Our starting design is a minibinder of 65 residues that lays two helices against a DUF3833 domain-containing protein from Neptuniibacter.

The target sequence, possibly one domain of that protein, is: MTKENFDLLTYFTGTKRAYGLFQDRFGTVRRRFTVDIVGSVQSGQLRLEESFLYDDGETDKRIWLINSQGGNRFIGRADDVIDHATGKVTGSTLHWQYRMNLKVGNRTIKVDFDDWMFMMPDQILINRAEIKKFGLLLGTVFISFSPIPTEDP

The starting binder is: DDDDDDDDDDDEDLIKEAKEFLSFLKKAYRYAKKHGGPPEYIKFLKDAYNATVALLRRLKRRRRQ

In silico complex, binder last:
């Protein structure tokens, strides 16, 4: 049987739409958001432009620069990421890990993101990320990515 | 060896980080108490504070060894 790894750079090349939410450790959904994602590859580097829109009208942007490290491993960088993120693809699963500076009010705390992403049929990518501090679960992010449908006029 | 030195530096960074988190938790607790925050949130802040204190004590004990 074919043992093909999920192709991270190919999947994110082009445009995607994501829908997500943040759920605190008590099960309460605190934020809902959408993300418009534009990805391109130049010289083996994937550039992901993420444009966030939150349910309170707040917007934000994040740019990932992602490089393959050979095999099924990846390194990523973004402005809010401490040092770099690391990723590993195993079959249809991507494990993406990083530390980031998270703004909470007028304070910033360093947190750990432990992202698991699962490729589903129809090019839907399901992402569940745990946010922790010193191993203590602060909350969970759920995101679903999908291709943006093309409409003919 | 550089690996050993790197481990010691990581412990000191973790100690500093734990102290900063304790400060954050204490301020968040005081704010939540003053403004009538949900009881389960206030309890979580206390439990997180105590857990972080325990972590800090373990890190300082390991450093002394």
């Amino acid at each position: 049987m074919t043992k093909e790894n999920f192709d991270l750079l190919t999947y994110f090349t082009g445009t995607k739409r994501a829908y997500g939410l943040f759920q605190d450790r008590f099960g309460t959904v605190r934020r809902r958001f959408t993300v418009d994602i534009v990805g391109s590859v130049q010289s083996g580097q994937l550039r992901l432009e993420e444009s966030f829109l939150y349910d309170d009208g707040e917007t934000d942007k994040r740019i990932w620069l992602i490089n393959s490290q050979g095999g099924n491993r990846f390194i990523g960088r973004a402005d809010d990421v401490i040092d770099h993120a690391t990723g590993k693809v195993t079959g249809s699963t991507l494990h993406w890990q990083y530390r980031m500076n998270l703004k909470v009010g007028n304070r910033t705390i360093k947190v750990d993101f432990d992202d698991w992403m699962f490729m589903m049929p129809d090019q839907i990518l399901i992402n569940r990320a745990e946010i922790k501090k010193f191993g203590l679960l602060l909350g969970t992010v759920f995101i679903s990515f999908s291709p943006i449908p093309t409409e003919d006029p | 060896d550089d690996d050993d030195d790197d481990d010691d530096d990581d412990d000191e960074d973790l100690i500093k980080e734990a102290k900063e988190f304790l400060s954050f938790l204490k301020k968040a607790y005081r704010y939540a108490k003053k403004h009538g925050g949900p009881p389960e949130y206030i309890k979580f802040l206390k439990d997180a504070y105590n857990a972080t204190v325990a972590l800090l004590r373990r890190l300082k004990r390991r450093r002394r060894q």

On the binder's first helix, E17 forms salt bridges with target R99 and K133, while A18 and F21 lean on target F134. Binder F24 covers target V104, R107 and I109, and binder K27 sits near that same positively charged arginine. On the second helix, E40 and F44 meet the target loop carrying R25 and F26, while T52 and L55 reach target F134.

Every structure and every effect on binding here comes from computational prediction, and none is measured. Each round makes one or more swaps in the best binder so far, which we call the template.

We begin with E40→M and F44→M, and the predicted binding call is a loss. In the template, both second-helix residues rest on target F26, and F44 also meets target R25 and L136. The variant cannot be placed reliably, so we have no new contacts to read and cannot divide the blame.

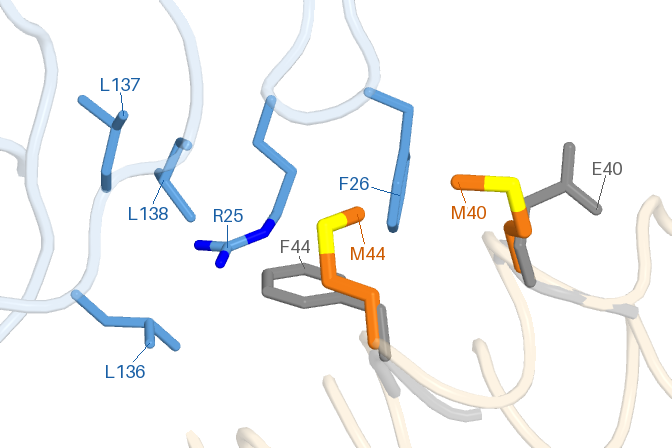
E40→M and F44→M are laid onto the earlier pose near target R25, F26 and L136, with old side chains gray, new ones orange and target residues blue. The close-ups each come from a single predicted structure, whose polar contacts are dashed; some don't hold up in repeat predictions, and the text doesn't count them.

In round two, variant F24→Y is predicted to be affinity-lowering. The swap adds a hydroxyl to the ring lying against target V104, R107 and I109, and no dependable pose emerges. Perhaps that largely greasy patch cannot compensate a polar group for losing its water.

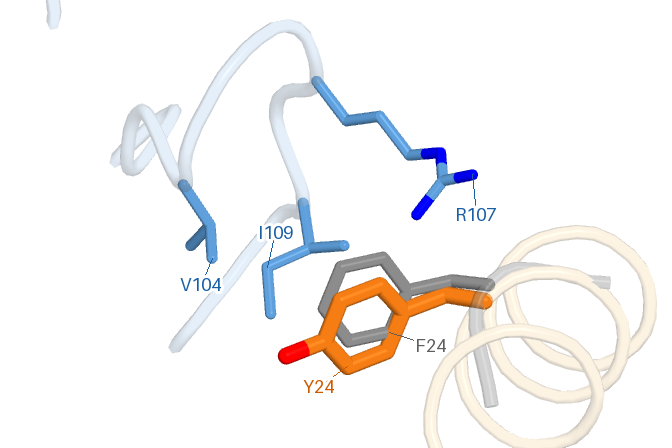
F24→Y is shown with target V104, R107 and I109.

Next, the E17→D variant is expected to engage the target more strongly than the template does. The shorter acid keeps its salt bridge to target K133 and its contacts with K110 and F134, but gives up the bridge to R99. Elsewhere, binder F44 gains target L138. These contacts do not readily explain the improvement, but D17 enters the template.

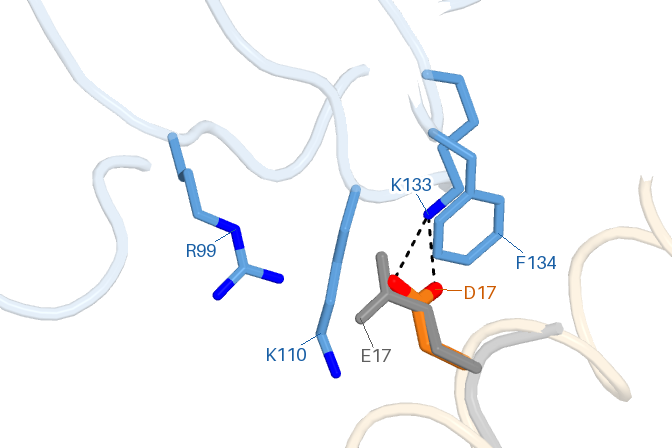
E17→D is shown with target R99, K110, K133 and F134.

With Y41→Q and F44→W introduced on the second helix, predicted affinity holds steady. Glutamine settles against target F26, which the tyrosine only grazes, and tryptophan keeps target R25 and F26 while trading L138 for L136. Binder F21 gains both of those leucines, but binder F24 loses target I109 and binder E40 loses target F26. The changes may cancel, and the template stays.

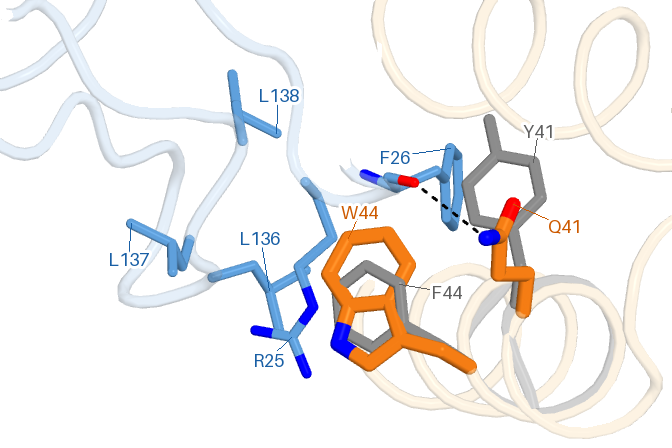
Y41→Q and F44→W appear near target R25, F26 and L136, with the old binder laid onto the new pose.

In round five, the model suggests that F21→Q and F24→Q leave affinity far lower than before. In the template, these first-helix rings together cover target V104, I109, K133 and F134. The variant finds no convincing placement, plausibly because polar amides are poor substitutes for broad hydrophobic faces, though we cannot separate the two swaps.

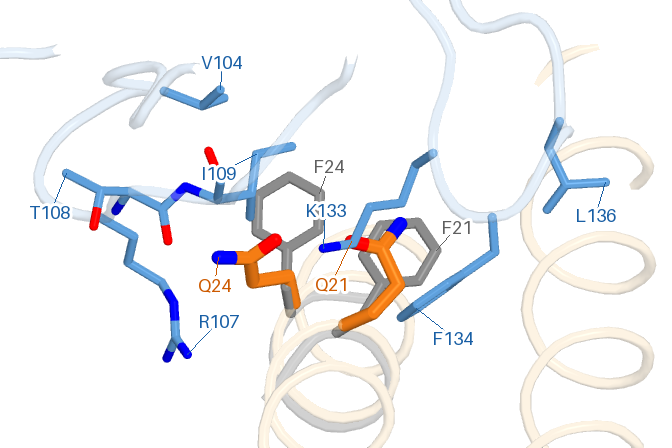
F21→Q and F24→Q are laid onto the earlier pose beside target V104, I109, K133 and F134.

With F44→W alone, the modelled complex seems just as tightly bound. Tryptophan touches target R25, F26 and L138, just as phenylalanine does. The larger ring apparently fits without adding anything, and F44 remains.

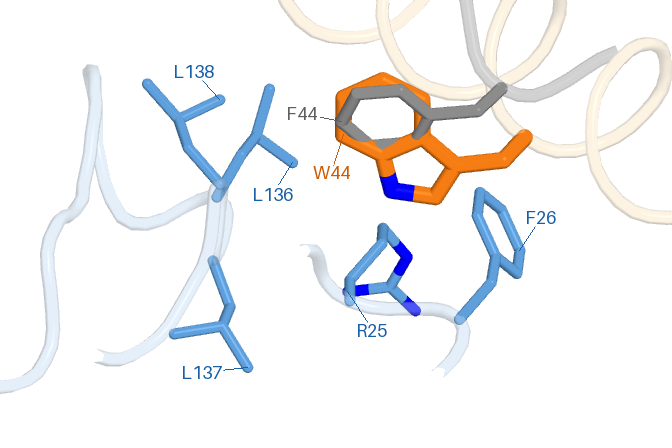
F44→W is shown with target R25, F26 and L138.

For E20→I, the computed call is a large loss. This first-helix glutamate only brushes target R107, and the isoleucine variant has no trustworthy pose. An acid may be useful near this basic surface, but so faint a contact hardly explains the size of the drop.

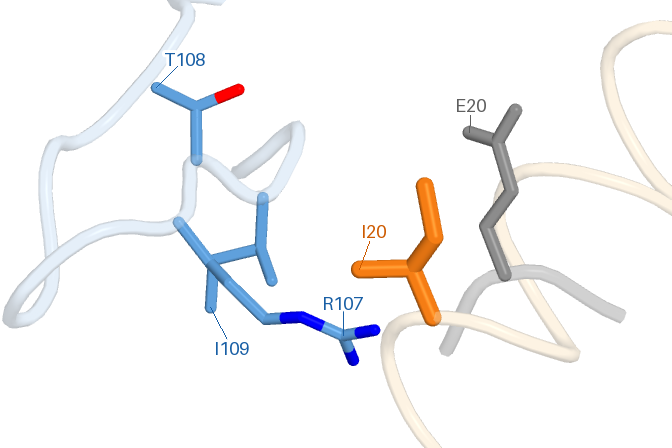
E20→I is shown with target R107, T108 and I109.

Round eight pairs K27→D with E40→Y, and the prediction marks the variant as affinity-enhancing. At binder position 27, a like-charge encounter with target R107 becomes a salt bridge. At position 40, an aromatic ring replaces an acid against target F26. Binder F44 loses target L138 along the way. Both swaps make chemical sense, neither is tested alone, and both join the template.

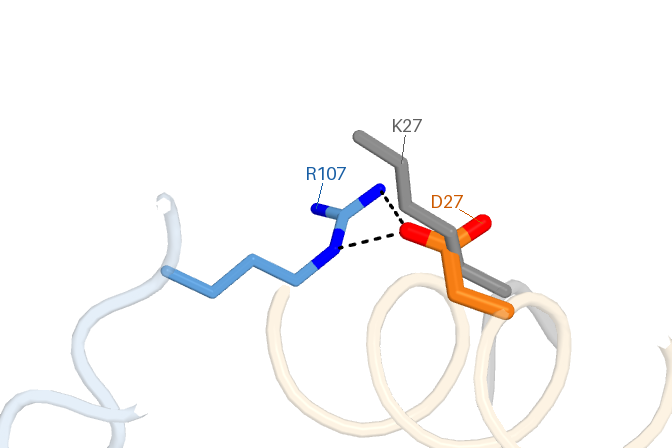
K27→D is shown with target R107.

The variant carrying S23→E and F44→D is predicted to engage the target far less strongly than this template. Binder E23 makes fuller contact with target R107 than serine does, and D44 forms a salt bridge with target R25. However, position 44 lets go of target F26, and binder F24 loses target R107. A new charge pair may be poor payment for aromatic packing, although either swap could contribute.

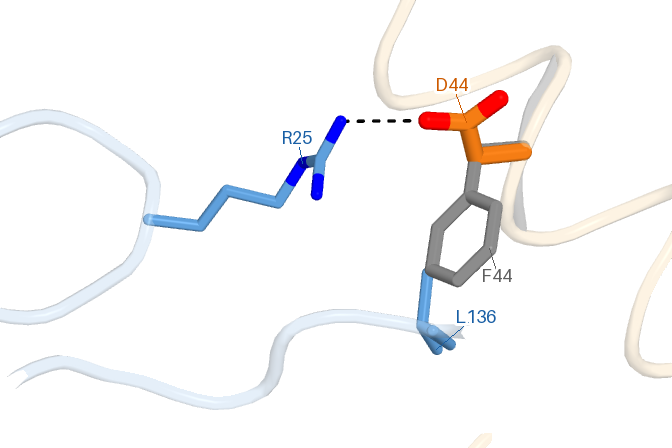
F44→D appears near target R25 and L136, with the old binder laid onto the new pose.

With F24→Y introduced into the current template, computed affinity falls sharply. This time we can see the tyrosine, which stays on target V104 and I109 but loses R107. Both tests of this swap suggest that the site prefers a ring without the hydroxyl.

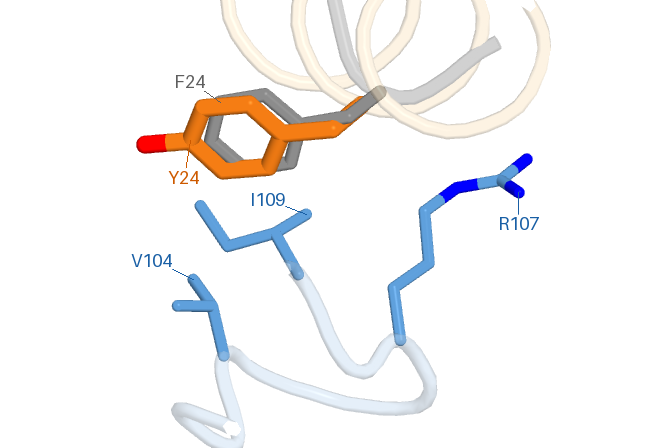
F24→Y is drawn among target V104, R107 and I109.

In round eleven, the model suggests that S23→A leaves affinity where it is. Serine and alanine each just skim target R107, so the hydroxyl seems to contribute little. The template keeps its serine.

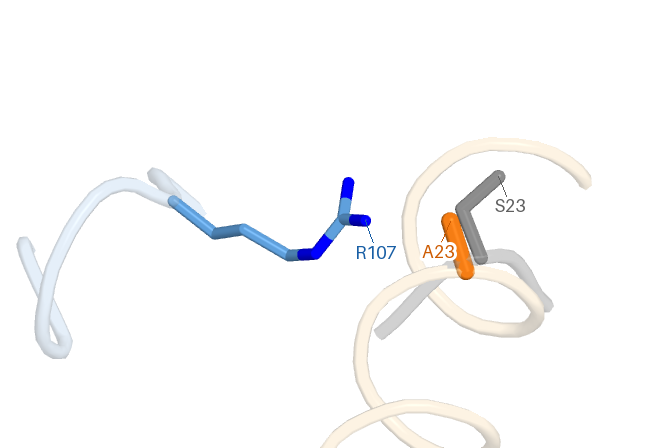
S23→A is shown with target R107.

With F44→W on this same template, the predicted complex again seems just as tightly bound. Tryptophan retains target R25 and F26 and adds L138, but the extra contact brings no evident benefit, and the swap is not kept.

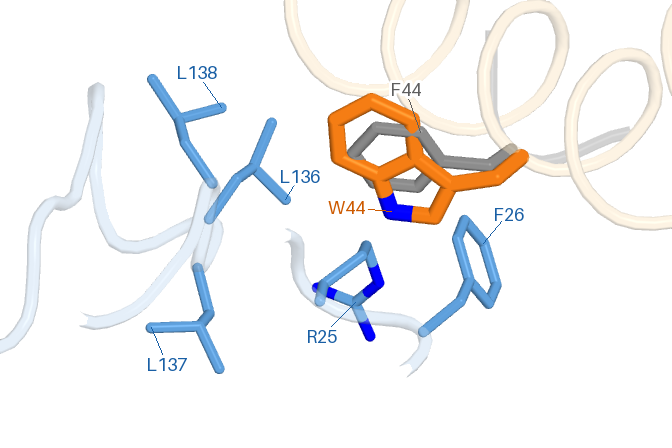
F44→W is drawn beside target R25, F26 and L138.

When E20→I accompanies F44→W, the predicted call is a loss. Binder E20 has no stable partner in the template, and isoleucine only grazes target T108 and I109. Tryptophan makes the same contacts as in the previous round, where it is neutral, so suspicion falls on E20→I. That swap removes a charge and buys almost no packing.

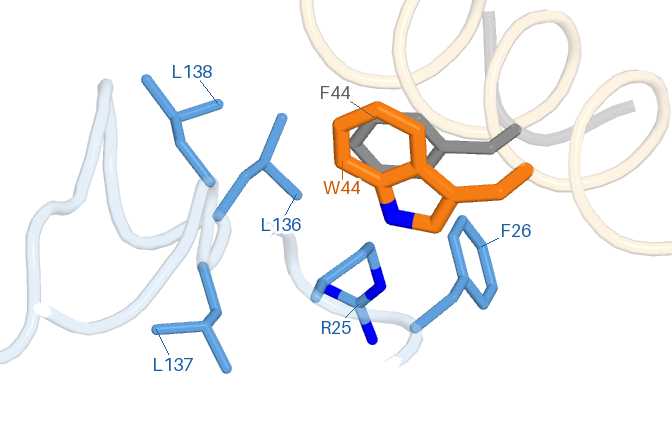
F44→W is shown with target R25, F26 and L136 through L138.

In round fourteen, the variant with F44→G and L55→E is predicted to be strongly affinity-lowering. Glycine leaves only a trace of contact with target R25 and F26, and may also loosen the second helix. Glutamate still meets target F134, but puts a charge where leucine offers a hydrocarbon surface. Binder D17 also loses target F134, and binder F24 loses target R107 and I109. Either swap could drive this wider disruption.

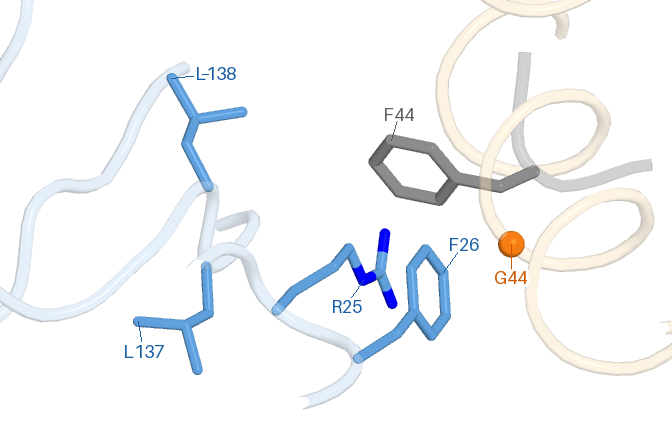
F44→G is shown with target R25, F26, L137 and L138.

The variant combining S23→A and G37→E is expected to engage the target more strongly than the template. In the binder's loop, glycine has no lasting contact, whereas glutamate forms a salt bridge with target R30. Binder A23 now nestles against target R107 and hydrogen-bonds to it through the backbone, while binder T52 leaves target F134. Since S23→A alone is neutral, the gain probably comes from G37→E or from the combination. Both are carried forward.

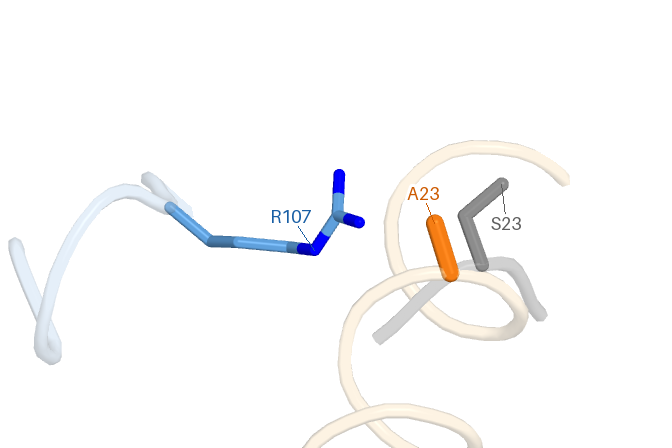
S23→A is drawn beside target R107.

With D17→S and A23→V introduced, predicted affinity falls. In this template, binder D17 bridges to both target R99 and K133, and serine manages only a hydrogen bond to K133. Valine still touches target R107, but the backbone hydrogen bond is gone. Each swap gives up a polar interaction, so both may matter.

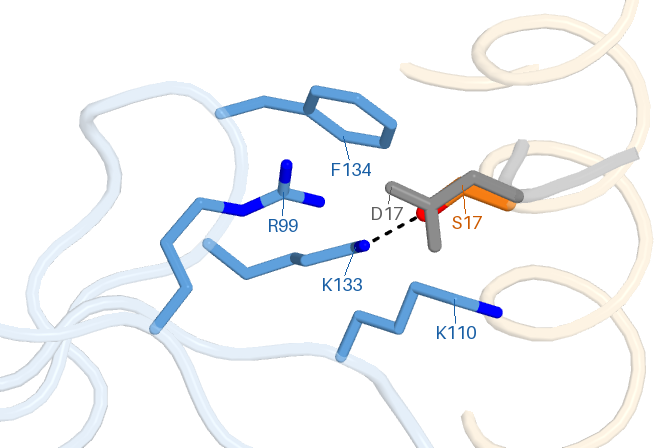
D17→S is shown with target R99, K110, K133 and F134.

For E37→D, the model suggests that affinity stays where it is. The shorter acid still forms the salt bridge to target R30, so charge appears to matter more than reach in this loop. The template keeps E37.

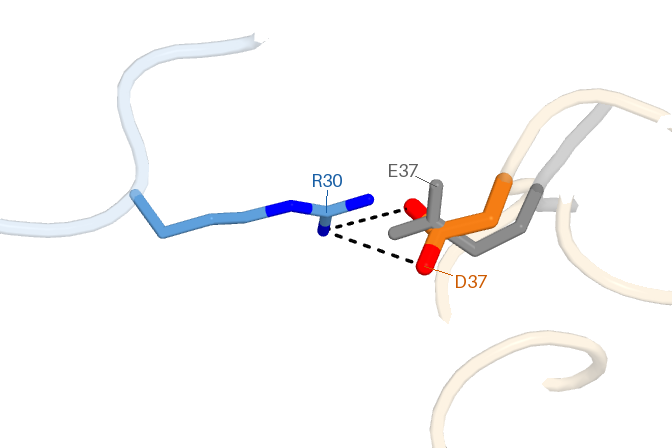
E37→D is shown with target R30.

With Y41→Q, the modelled complex seems more loosely bound. Both side chains contact target F26, but the variant loses the bridge from binder E37 to target R30. Tyrosine may help position that loop. This would fit round four, where the same swap is tolerated alongside F44→W and there is no such bridge to lose.

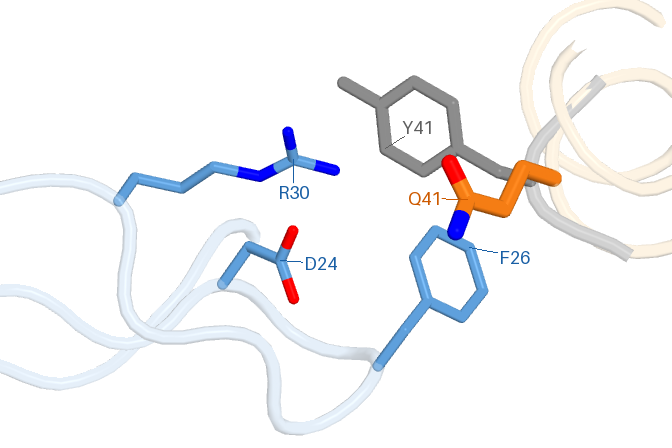
Y41→Q is shown with target D24, F26 and R30.

The best design is therefore the one from round fifteen, carrying E17→D, S23→A, K27→D, G37→E and E40→Y. Its interface is modelled with confidence, and it is predicted to bind far better than the starting design.

Its sequence is: DDDDDDDDDDDEDLIKDAKEFLAFLKDAYRYAKKHGEPPYYIKFLKDAYNATVALLRRLKRRRRQ

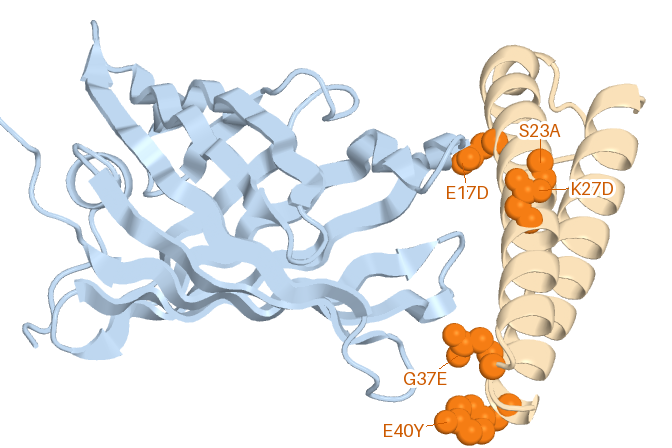
The whole final complex shows the target in pale blue and the binder in pale orange, with side chains that differ from the start as orange spheres.

So what does this target want? The predictions favor hydrophobic contacts bordered by acids. Binder F21 and F24 together cover target V104, I109 and F134, with binder A18 and L55 also against F134. Aromatic rings at binder positions 40, 41 and 44 gather around target F26, and position 44 accepts phenylalanine or tryptophan. Among the acids, binder D17 faces target R99 and K133, D27 faces target R107, and either acid at position 37 reaches target R30. A small alanine at binder position 23 sits with its backbone bonded to target R107.

The predictions disfavor tyrosine at binder position 24, isoleucine in place of E20, and glutamine at 41 once the loop's salt bridge is present. With less certainty, because those swaps come in pairs, they also argue against a positive charge at 27, polar replacements at 21, 24 and 55, and giving up the ring at 44, even for a salt bridge.